Client: Which surface of the target does this nanobody cover?

Consultant: Mostly strands and their adjoining loops, plus a neighboring helical patch, on a PqqD family protein from the TACK group. All structures and binding effects discussed here are predictions, not measurements.

Client: The target sequence is: MESGEVPGPRWNEVYRKKGVEVGVDKGDFIIAVDEERAYALAPAVYYVWSMCDGETSIGKIVENIAQNIEEEIDINTLYNAVVDIIDKLVEVSLLEKVS

The starting nanobody is: QVQLVESGGGLVQAGGSLRLSCAASGRISDNLLMAWFRRAPGKEREFVAAILASTGYTYYTDSVKGRFTISRDHAKNTVSLQMNSLRPEDTAVYYCAAIRIVGYDGEPVASWGQGTRVTVSA

The two are predicted to dock like this:
Amino acid sequence: MESGEVPGPRWNEVYRKKGVEVGVDKGDFIIAVDEERAYALAPAVYYVWSMCDGETSIGKIVENIAQNIEEEIDINTLYNAVVDIIDKLVEVSLLEKVS
Amino acid sequence: QVQLVESGGGLVQAGGSLRLSCAASGRISDNLLMAWFRRAPGKEREFVAAILASTGYTYYTDSVKGRFTISRDHAKNTVSLQMNSLRPEDTAVYYCAAIRIVGYDGEPVASWGQGTRVTVSA
């Protein structure tokens, strides 16, 4: 990705995690959303969820993941994957959009 | 669906202890999160404690850490909440819940008891 360009229009969107971490089971992170729902998140999904602190943008999440991966990855592919994860987490009330 | 019945509530003086029990009508399967919630007068229901049926891992809300202990008895098919060093602010109706753990594409299901009242007097 060249300087000054971003992979997509949601690069600066910010989300906040919801729910309570209640443990780890079979390598998955267990998050209780409310009185009726508990979800198992695979490690990659959990990492995205945990970074959504109400201040960290999608772009910052994508950049952080890219810096921590030893292999070169297409930043557009990673951006789209993070967006997909975030949208699914919003659908089940594990994230909410801040801005 | 698992049916849940709470017991062990009552009136207790501040500093005292109570042990709540949650009896399940069926086997508590490994895909359940067993939890206690409470509702104080004039407030919304809040999370208190949880235990993973599969691993026994426990989690507590900050206000009860070090005072409350959630545990499971496999032989009796029950989940208990030992409440020590009780305070007037612990006064609430306590509810047991069995929450099915699913992948985030799954259909969540929860079962609830009818609650047991705990009153902590000064």

Numbering runs sequentially along each chain, not by an antibody scheme. What does I101Y, in the binder's CDR3, do?

Consultant: Predicted affinity increases greatly. Isoleucine rests against target Ile30, Ala38, Tyr39 and Ala40. Tyrosine gives up Ala40 but reaches target Asp25 with a hydrogen bond, so it probably suits a spot where nonpolar surface borders an acid. Elsewhere, binder Asp30 gains a salt bridge to target Lys26. The change carries forward.

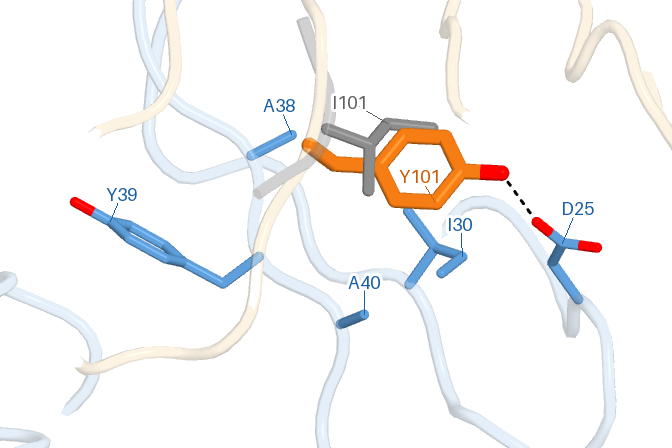
I101Y beside target Asp25, Ile30 and Tyr39, with the old side chain gray, the new one orange and target residues blue. In every panel, a dashed line is a polar contact in that particular model; only those that persist from model to model count as bonds in the text.

Client: What about adding S54R in CDR2?

Consultant: It is computed to be favorable and is kept. Serine's hydrogen bond to target Asp25 becomes a salt bridge, and arginine lies along both Asp25 and Lys26. Those contacts may outweigh having the lysine's positive charge nearby. Binder Phe47 also settles against target Val20 and Ala32, while binder Asp30 loses its salt bridge.

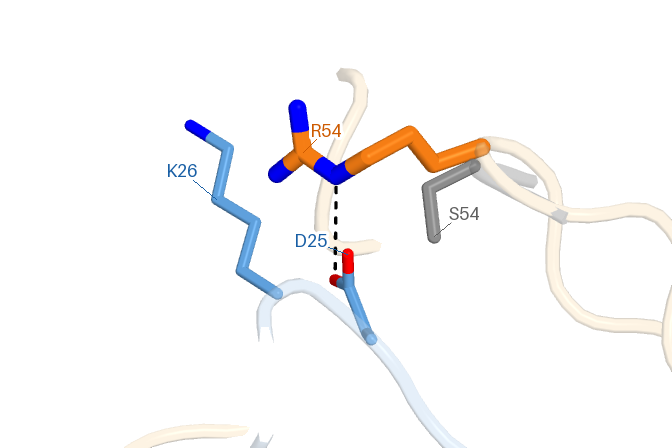
S54R with target Asp25 and Lys26.

Client: And I99L with V102P, both in CDR3?

Consultant: Predicted affinity decreases sharply. Binder Leu99 loses isoleucine's contacts with target Glu35 and Arg37. Binder Val102 makes backbone hydrogen bonds to target Ala38 and Ala40, whereas proline, lacking an amide hydrogen, keeps only the Ala40 bond. Broken strand pairing is a plausible cause, though either change could contribute.

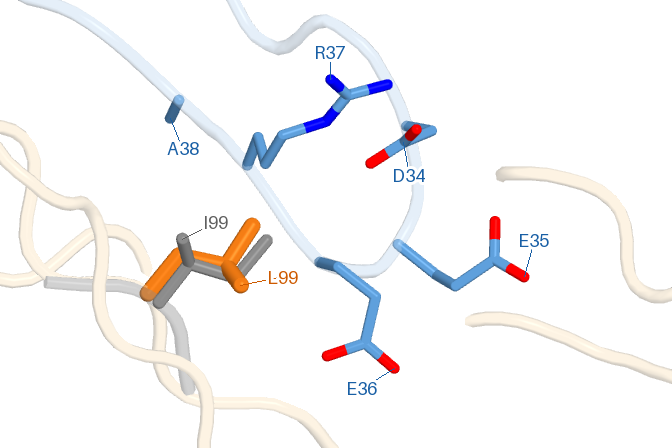
I99L with the target stretch from Asp34 to Ala38.

Client: How does Y104S in CDR3 fare?

Consultant: It is computed to be strongly unfavorable. Tyrosine covers target Tyr39 and Leu41, along with Val45, Lys88 and Leu89 in the helices. The serine candidate cannot be placed reliably, so its contacts are unknown. A small polar side chain presumably leaves this largely hydrophobic patch uncovered.

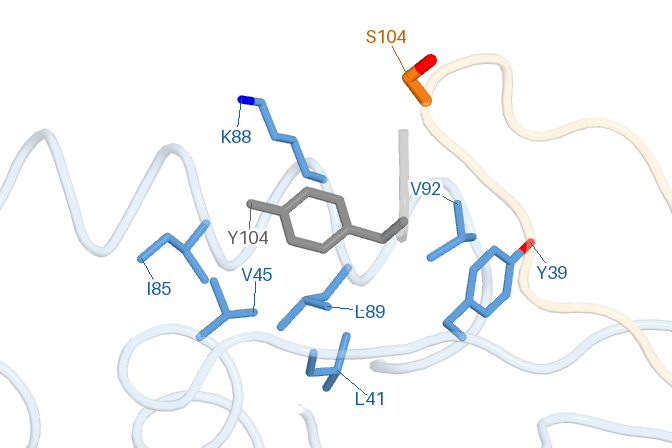
Y104S laid onto the earlier design's pose, near target Tyr39, Leu41, Lys88 and Leu89.

Client: What happens next door, with G103W?

Consultant: Predicted affinity decreases greatly. Glycine only grazes target Tyr39 and Ala40. Tryptophan leans on Ala40 and hydrogen-bonds to target Asp28, but the binder's framework residues Phe37 and Phe47 lose contacts. The added bulk may shift how the whole nanobody sits.

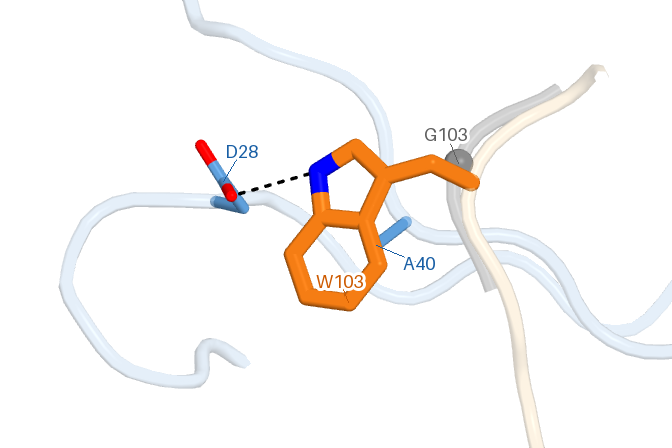
G103W with target Asp28 and Ala40.

Client: Suppose a candidate combines Y101I and Y104I.

Consultant: The pair is computed to be very unfavorable. Binder Ile101 touches target Ile30 and Ala40, without tyrosine's hydrogen bond to Asp25. Binder Ile104 retains target Tyr39 and Lys88 and adds Val92, but leaves Leu41, Val45 and Leu89. The earlier gain from Tyr101 makes its removal the likelier cause.

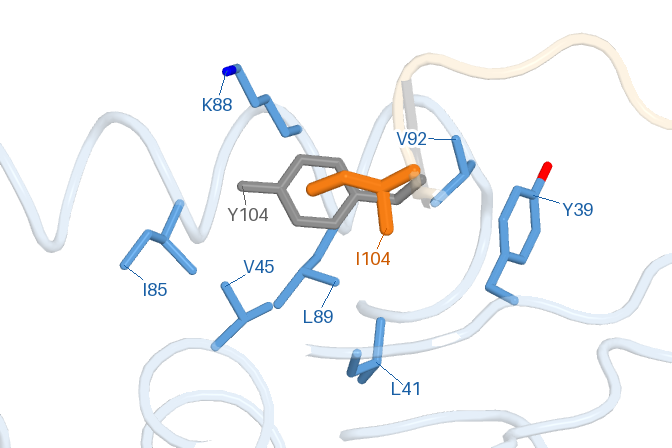
Y104I among target Tyr39, Leu41, Lys88 and Val92.

Client: What about R54S with Y57S in CDR2?

Consultant: Predicted affinity is about unchanged, so the best design so far still carries just I101Y and S54R. Binder Ser54 trades the salt bridge with target Asp25 for a hydrogen bond. Binder Tyr57 lies over target Gly23 and Val24, while serine there merely brushes Val22 and Gly23. The contacts do not explain why giving up arginine has no net cost here.

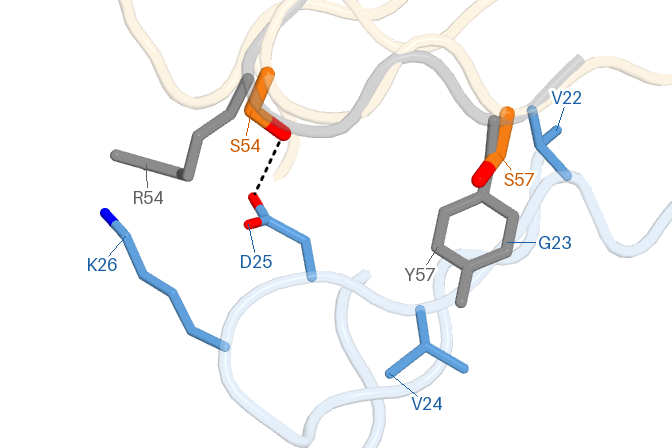
R54S and Y57S along target Val22 to Lys26.

Client: And L52I in CDR2 together with Y104I?

Consultant: Predicted affinity increases, and both changes carry forward. Binder Ile52 meets the same target residues as leucine: Val22, Gly23 and Ile30. Binder Ile104 holds target Tyr39, Lys88 and Leu89 while releasing Leu41 and Val45. Neither change can be credited alone, and the contacts show no obvious gain, but position 104 apparently can do without an aromatic ring.

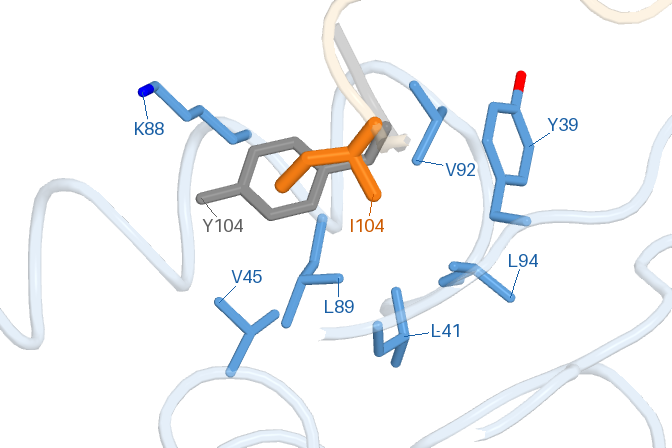
Y104I with target Tyr39, Lys88, Leu89 and their neighbors.

Client: What comes of Y59I in CDR2 plus V109S in CDR3?

Consultant: This candidate is computed to be favorable and becomes the best design so far. Binder Ile59 keeps tyrosine's contact with target Val22 but not Val20. Binder Val109 has no stable partner, while serine lightly touches target Glu36. Binder Trp112 gains a hydrogen bond to that glutamate, and binder Phe47 loses its contacts. A polar residue may suit the acidic loop, although the two changes cannot be separated.

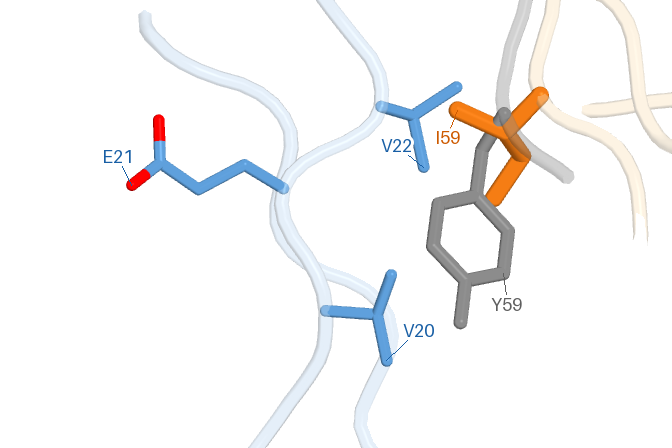
Y59I with target Val20, Glu21 and Val22.

Client: How about Y57L with Y101I?

Consultant: Predicted affinity decreases steeply. Binder Leu57 keeps target Gly23 but loses Val24. Binder Ile101 gives up target Asp25, Ala38 and Tyr39, and binder Thr55 loses its hydrogen bond to the target backbone. This again fits an important role for Tyr101.

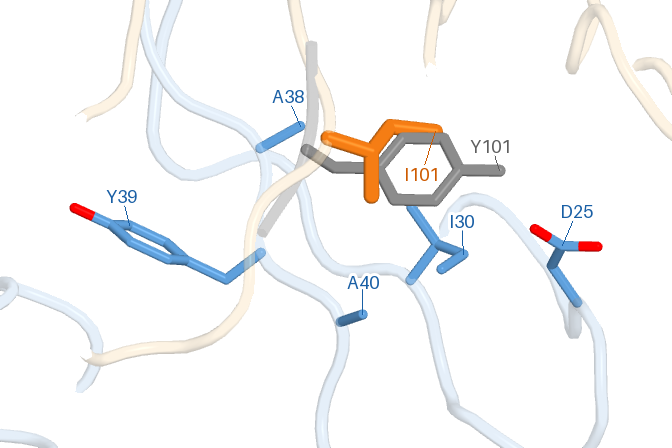
Y101I with target Asp25, Ile30 and Ala38 to Ala40.

Client: What do T55E and T58Q do in CDR2?

Consultant: Together they are computed to be unfavorable. Binder Thr55 hydrogen-bonds to the backbone of target Val24. Glutamate loses that bond and puts a negative charge beside target Asp25, which probably repels it. Binder Gln58 loses only threonine's faint touch on target Val22, so position 55 is the more likely source.

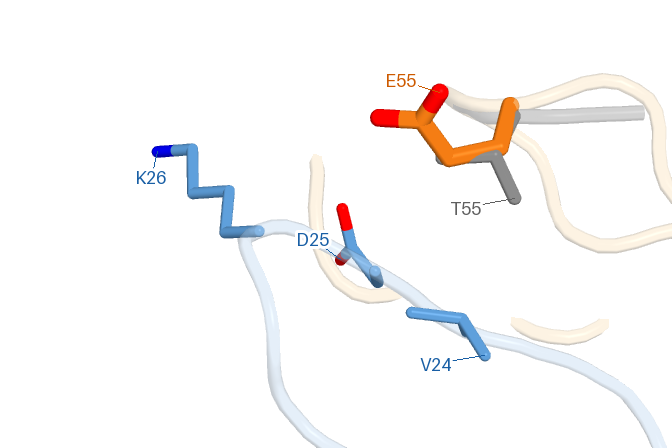
T55E with target Val24, Asp25 and Lys26.

Client: What is the effect of I52W in CDR2 with P108D in CDR3?

Consultant: The combination is computed to be highly unfavorable. Beforehand, binder Ile52 fits against target Val22, Gly23 and Ile30, and binder Pro108 against target Arg37 and Tyr39. Afterward, the nanobody's position is too uncertain to assign contacts. Tryptophan may be too large for its place on the strands, and aspartate may be a poor substitute for proline's rigid, nonpolar ring, but either or both could be responsible.

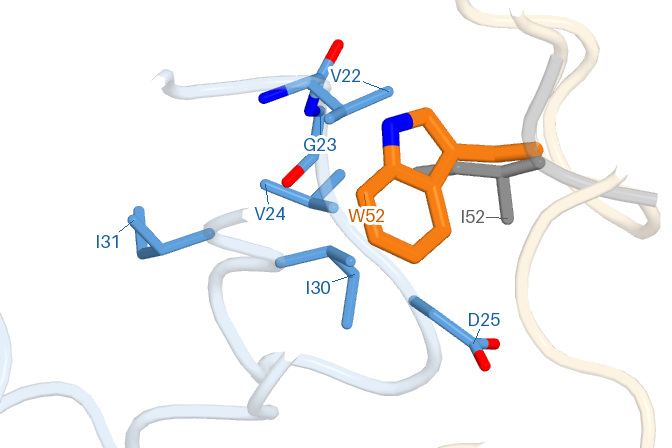
I52W laid onto the earlier design's pose, near target Val22, Gly23, Asp25 and Ile30.

Client: And R54K alone?

Consultant: Predicted affinity decreases. Lysine preserves the salt bridge to target Asp25 and still sits near the like charge of Lys26, but lacks arginine's close packing against both. Positive charge alone seems insufficient, and arginine's broad, flat end may supply surface that offsets the repulsion from Lys26.

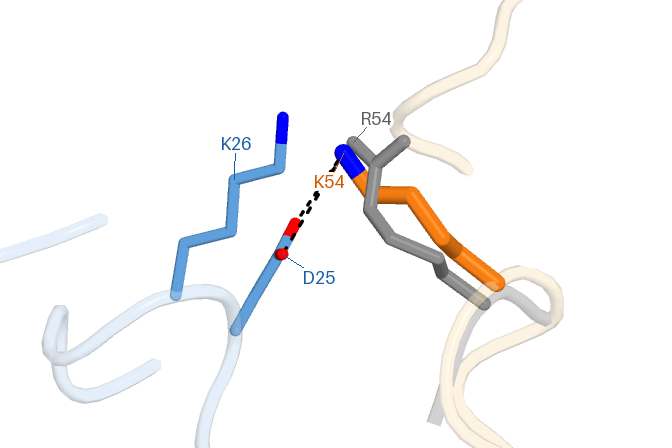
R54K with target Asp25 and Lys26.

Client: What about Y57F?

Consultant: Predicted affinity stays about level, and the best design so far retains tyrosine. Phenylalanine lies over target Gly23 and Val24 just as tyrosine does. The two side chains differ only by a hydroxyl, so that group appears to add little at this position.

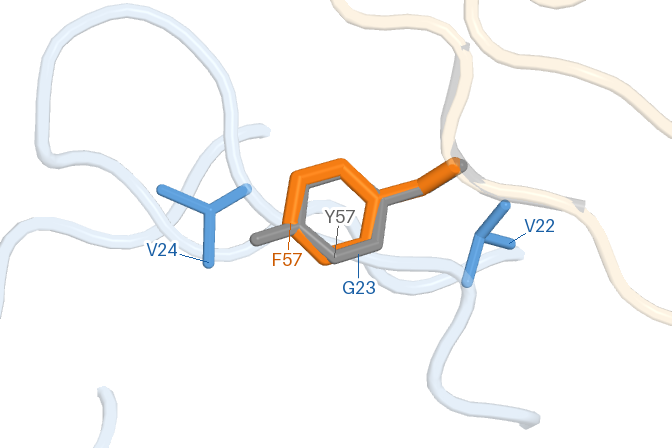
Y57F with target Val22, Gly23 and Val24.

Client: How does a candidate with I52F and R54F compare?

Consultant: Predicted affinity decreases by a wide margin. Binder Phe52 keeps isoleucine's partners and extends to target Asp25, but binder Phe54 has no lasting contact with the target, so arginine's salt bridge and packing disappear. Binder Thr55 also loses its hold on target Val24 and Asp25, and binder Tyr57 leaves target Gly23. The two rings may displace CDR2 from the strand, and a regained salt bridge between binder Asp30 and target Lys26 evidently does not compensate.

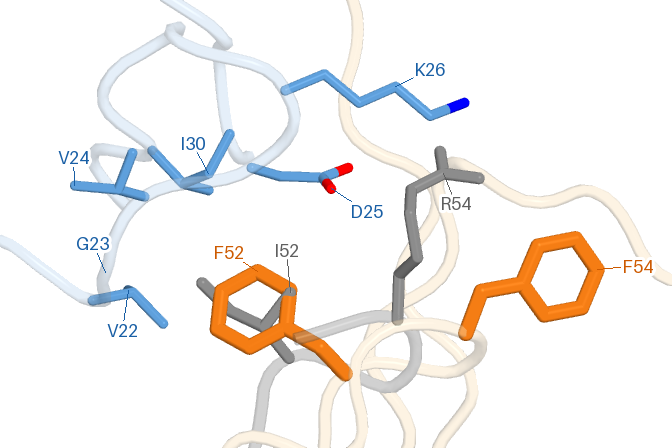
I52F and R54F with target Val22 to Lys26 and Ile30.

Client: What if Y57F is paired with G103S?

Consultant: The pair is computed to be roughly neutral, and neither change is kept. The ring at binder position 57 again covers target Gly23 and Val24. Binder Ser103, like glycine, only skims target Tyr39 and Ala40. Set beside the tryptophan result, this suggests that position 103 has room for a small side chain but not a bulky one.

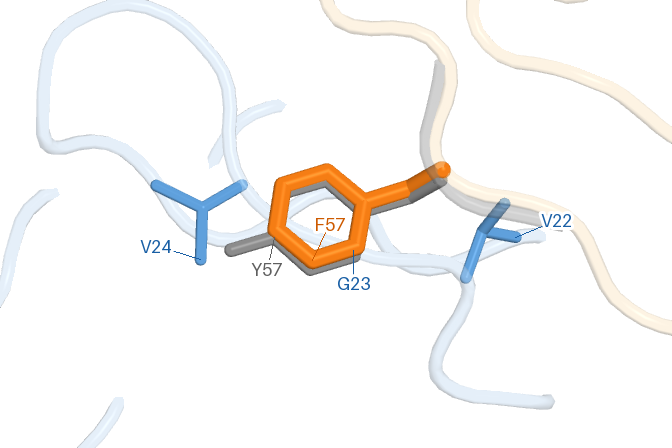
Y57F beside target Val22 to Val24.

Client: And I52L together with Y101I?

Consultant: Predicted affinity decreases greatly. Binder Leu52 stays on target Gly23 and Ile30 but loses Val22. Binder Ile101 touches target Ile30 and Ala40, giving up the hydrogen bond to Asp25 and the packing against Ala38 and Tyr39. Binder Thr55 and Tyr57 also lose their links to target Val24. Leucine may share in the cost, but every candidate that puts isoleucine back at 101 falls far behind, which points to the missing tyrosine.

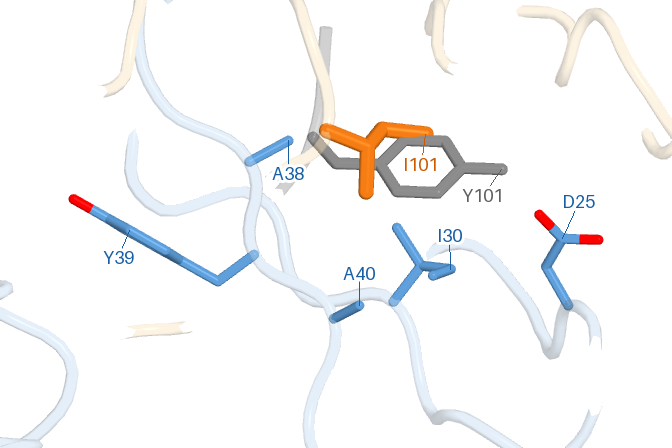
Y101I beside target Asp25, Ile30, Ala38, Tyr39 and Ala40.

Client: Which candidate ranks highest overall?

Consultant: The one carrying L52I, S54R, Y59I, I101Y, Y104I and V109S. Its predicted affinity is far above that of the starting nanobody, and its interface is modelled with confidence. Its sequence is: QVQLVESGGGLVQAGGSLRLSCAASGRISDNLLMAWFRRAPGKEREFVAAIIARTGYTIYTDSVKGRFTISRDHAKNTVSLQMNSLRPEDTAVYYCAAIRYVGIDGEPSASWGQGTRVTVSA

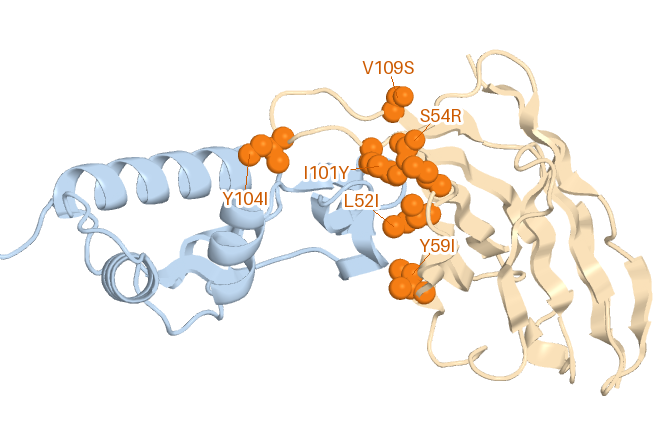
The whole final complex, with the target pale blue, the binder pale orange and the side chains that differ from the start as orange spheres.

Client: So what does this target want from a binder?

Consultant: The predictions favor a CDR3 that pairs with the target's strand at Ala38 and Ala40 through the backbone of binder Val102. Next to it, they favor tyrosine at 101, which covers nonpolar surface and hydrogen-bonds to target Asp25. Position 103 does best small, and 104 with a sizeable hydrophobic side chain, such as isoleucine or tyrosine, facing the helical patch.

In CDR2, they favor medium-sized aliphatic residues at 52 and 59 against target Val22, and threonine at 55 to bond with the target backbone. Arginine at 54 ranks above lysine or serine in single changes, although serine matches it when 57 is also serine. Position 57 itself appears tolerant. In the final model, the binder's framework residues Phe37, Arg45 and Trp112 meet the target's acidic loop at Glu35 and Glu36, though no candidate changes them.

The predictions argue against isoleucine at 101, a bulky residue at 103 and a small polar one at 104. On the less certain evidence of paired changes, they also disfavor proline at 102, large aromatic rings at 52 or 54, and a negative charge at 55 beside target Asp25.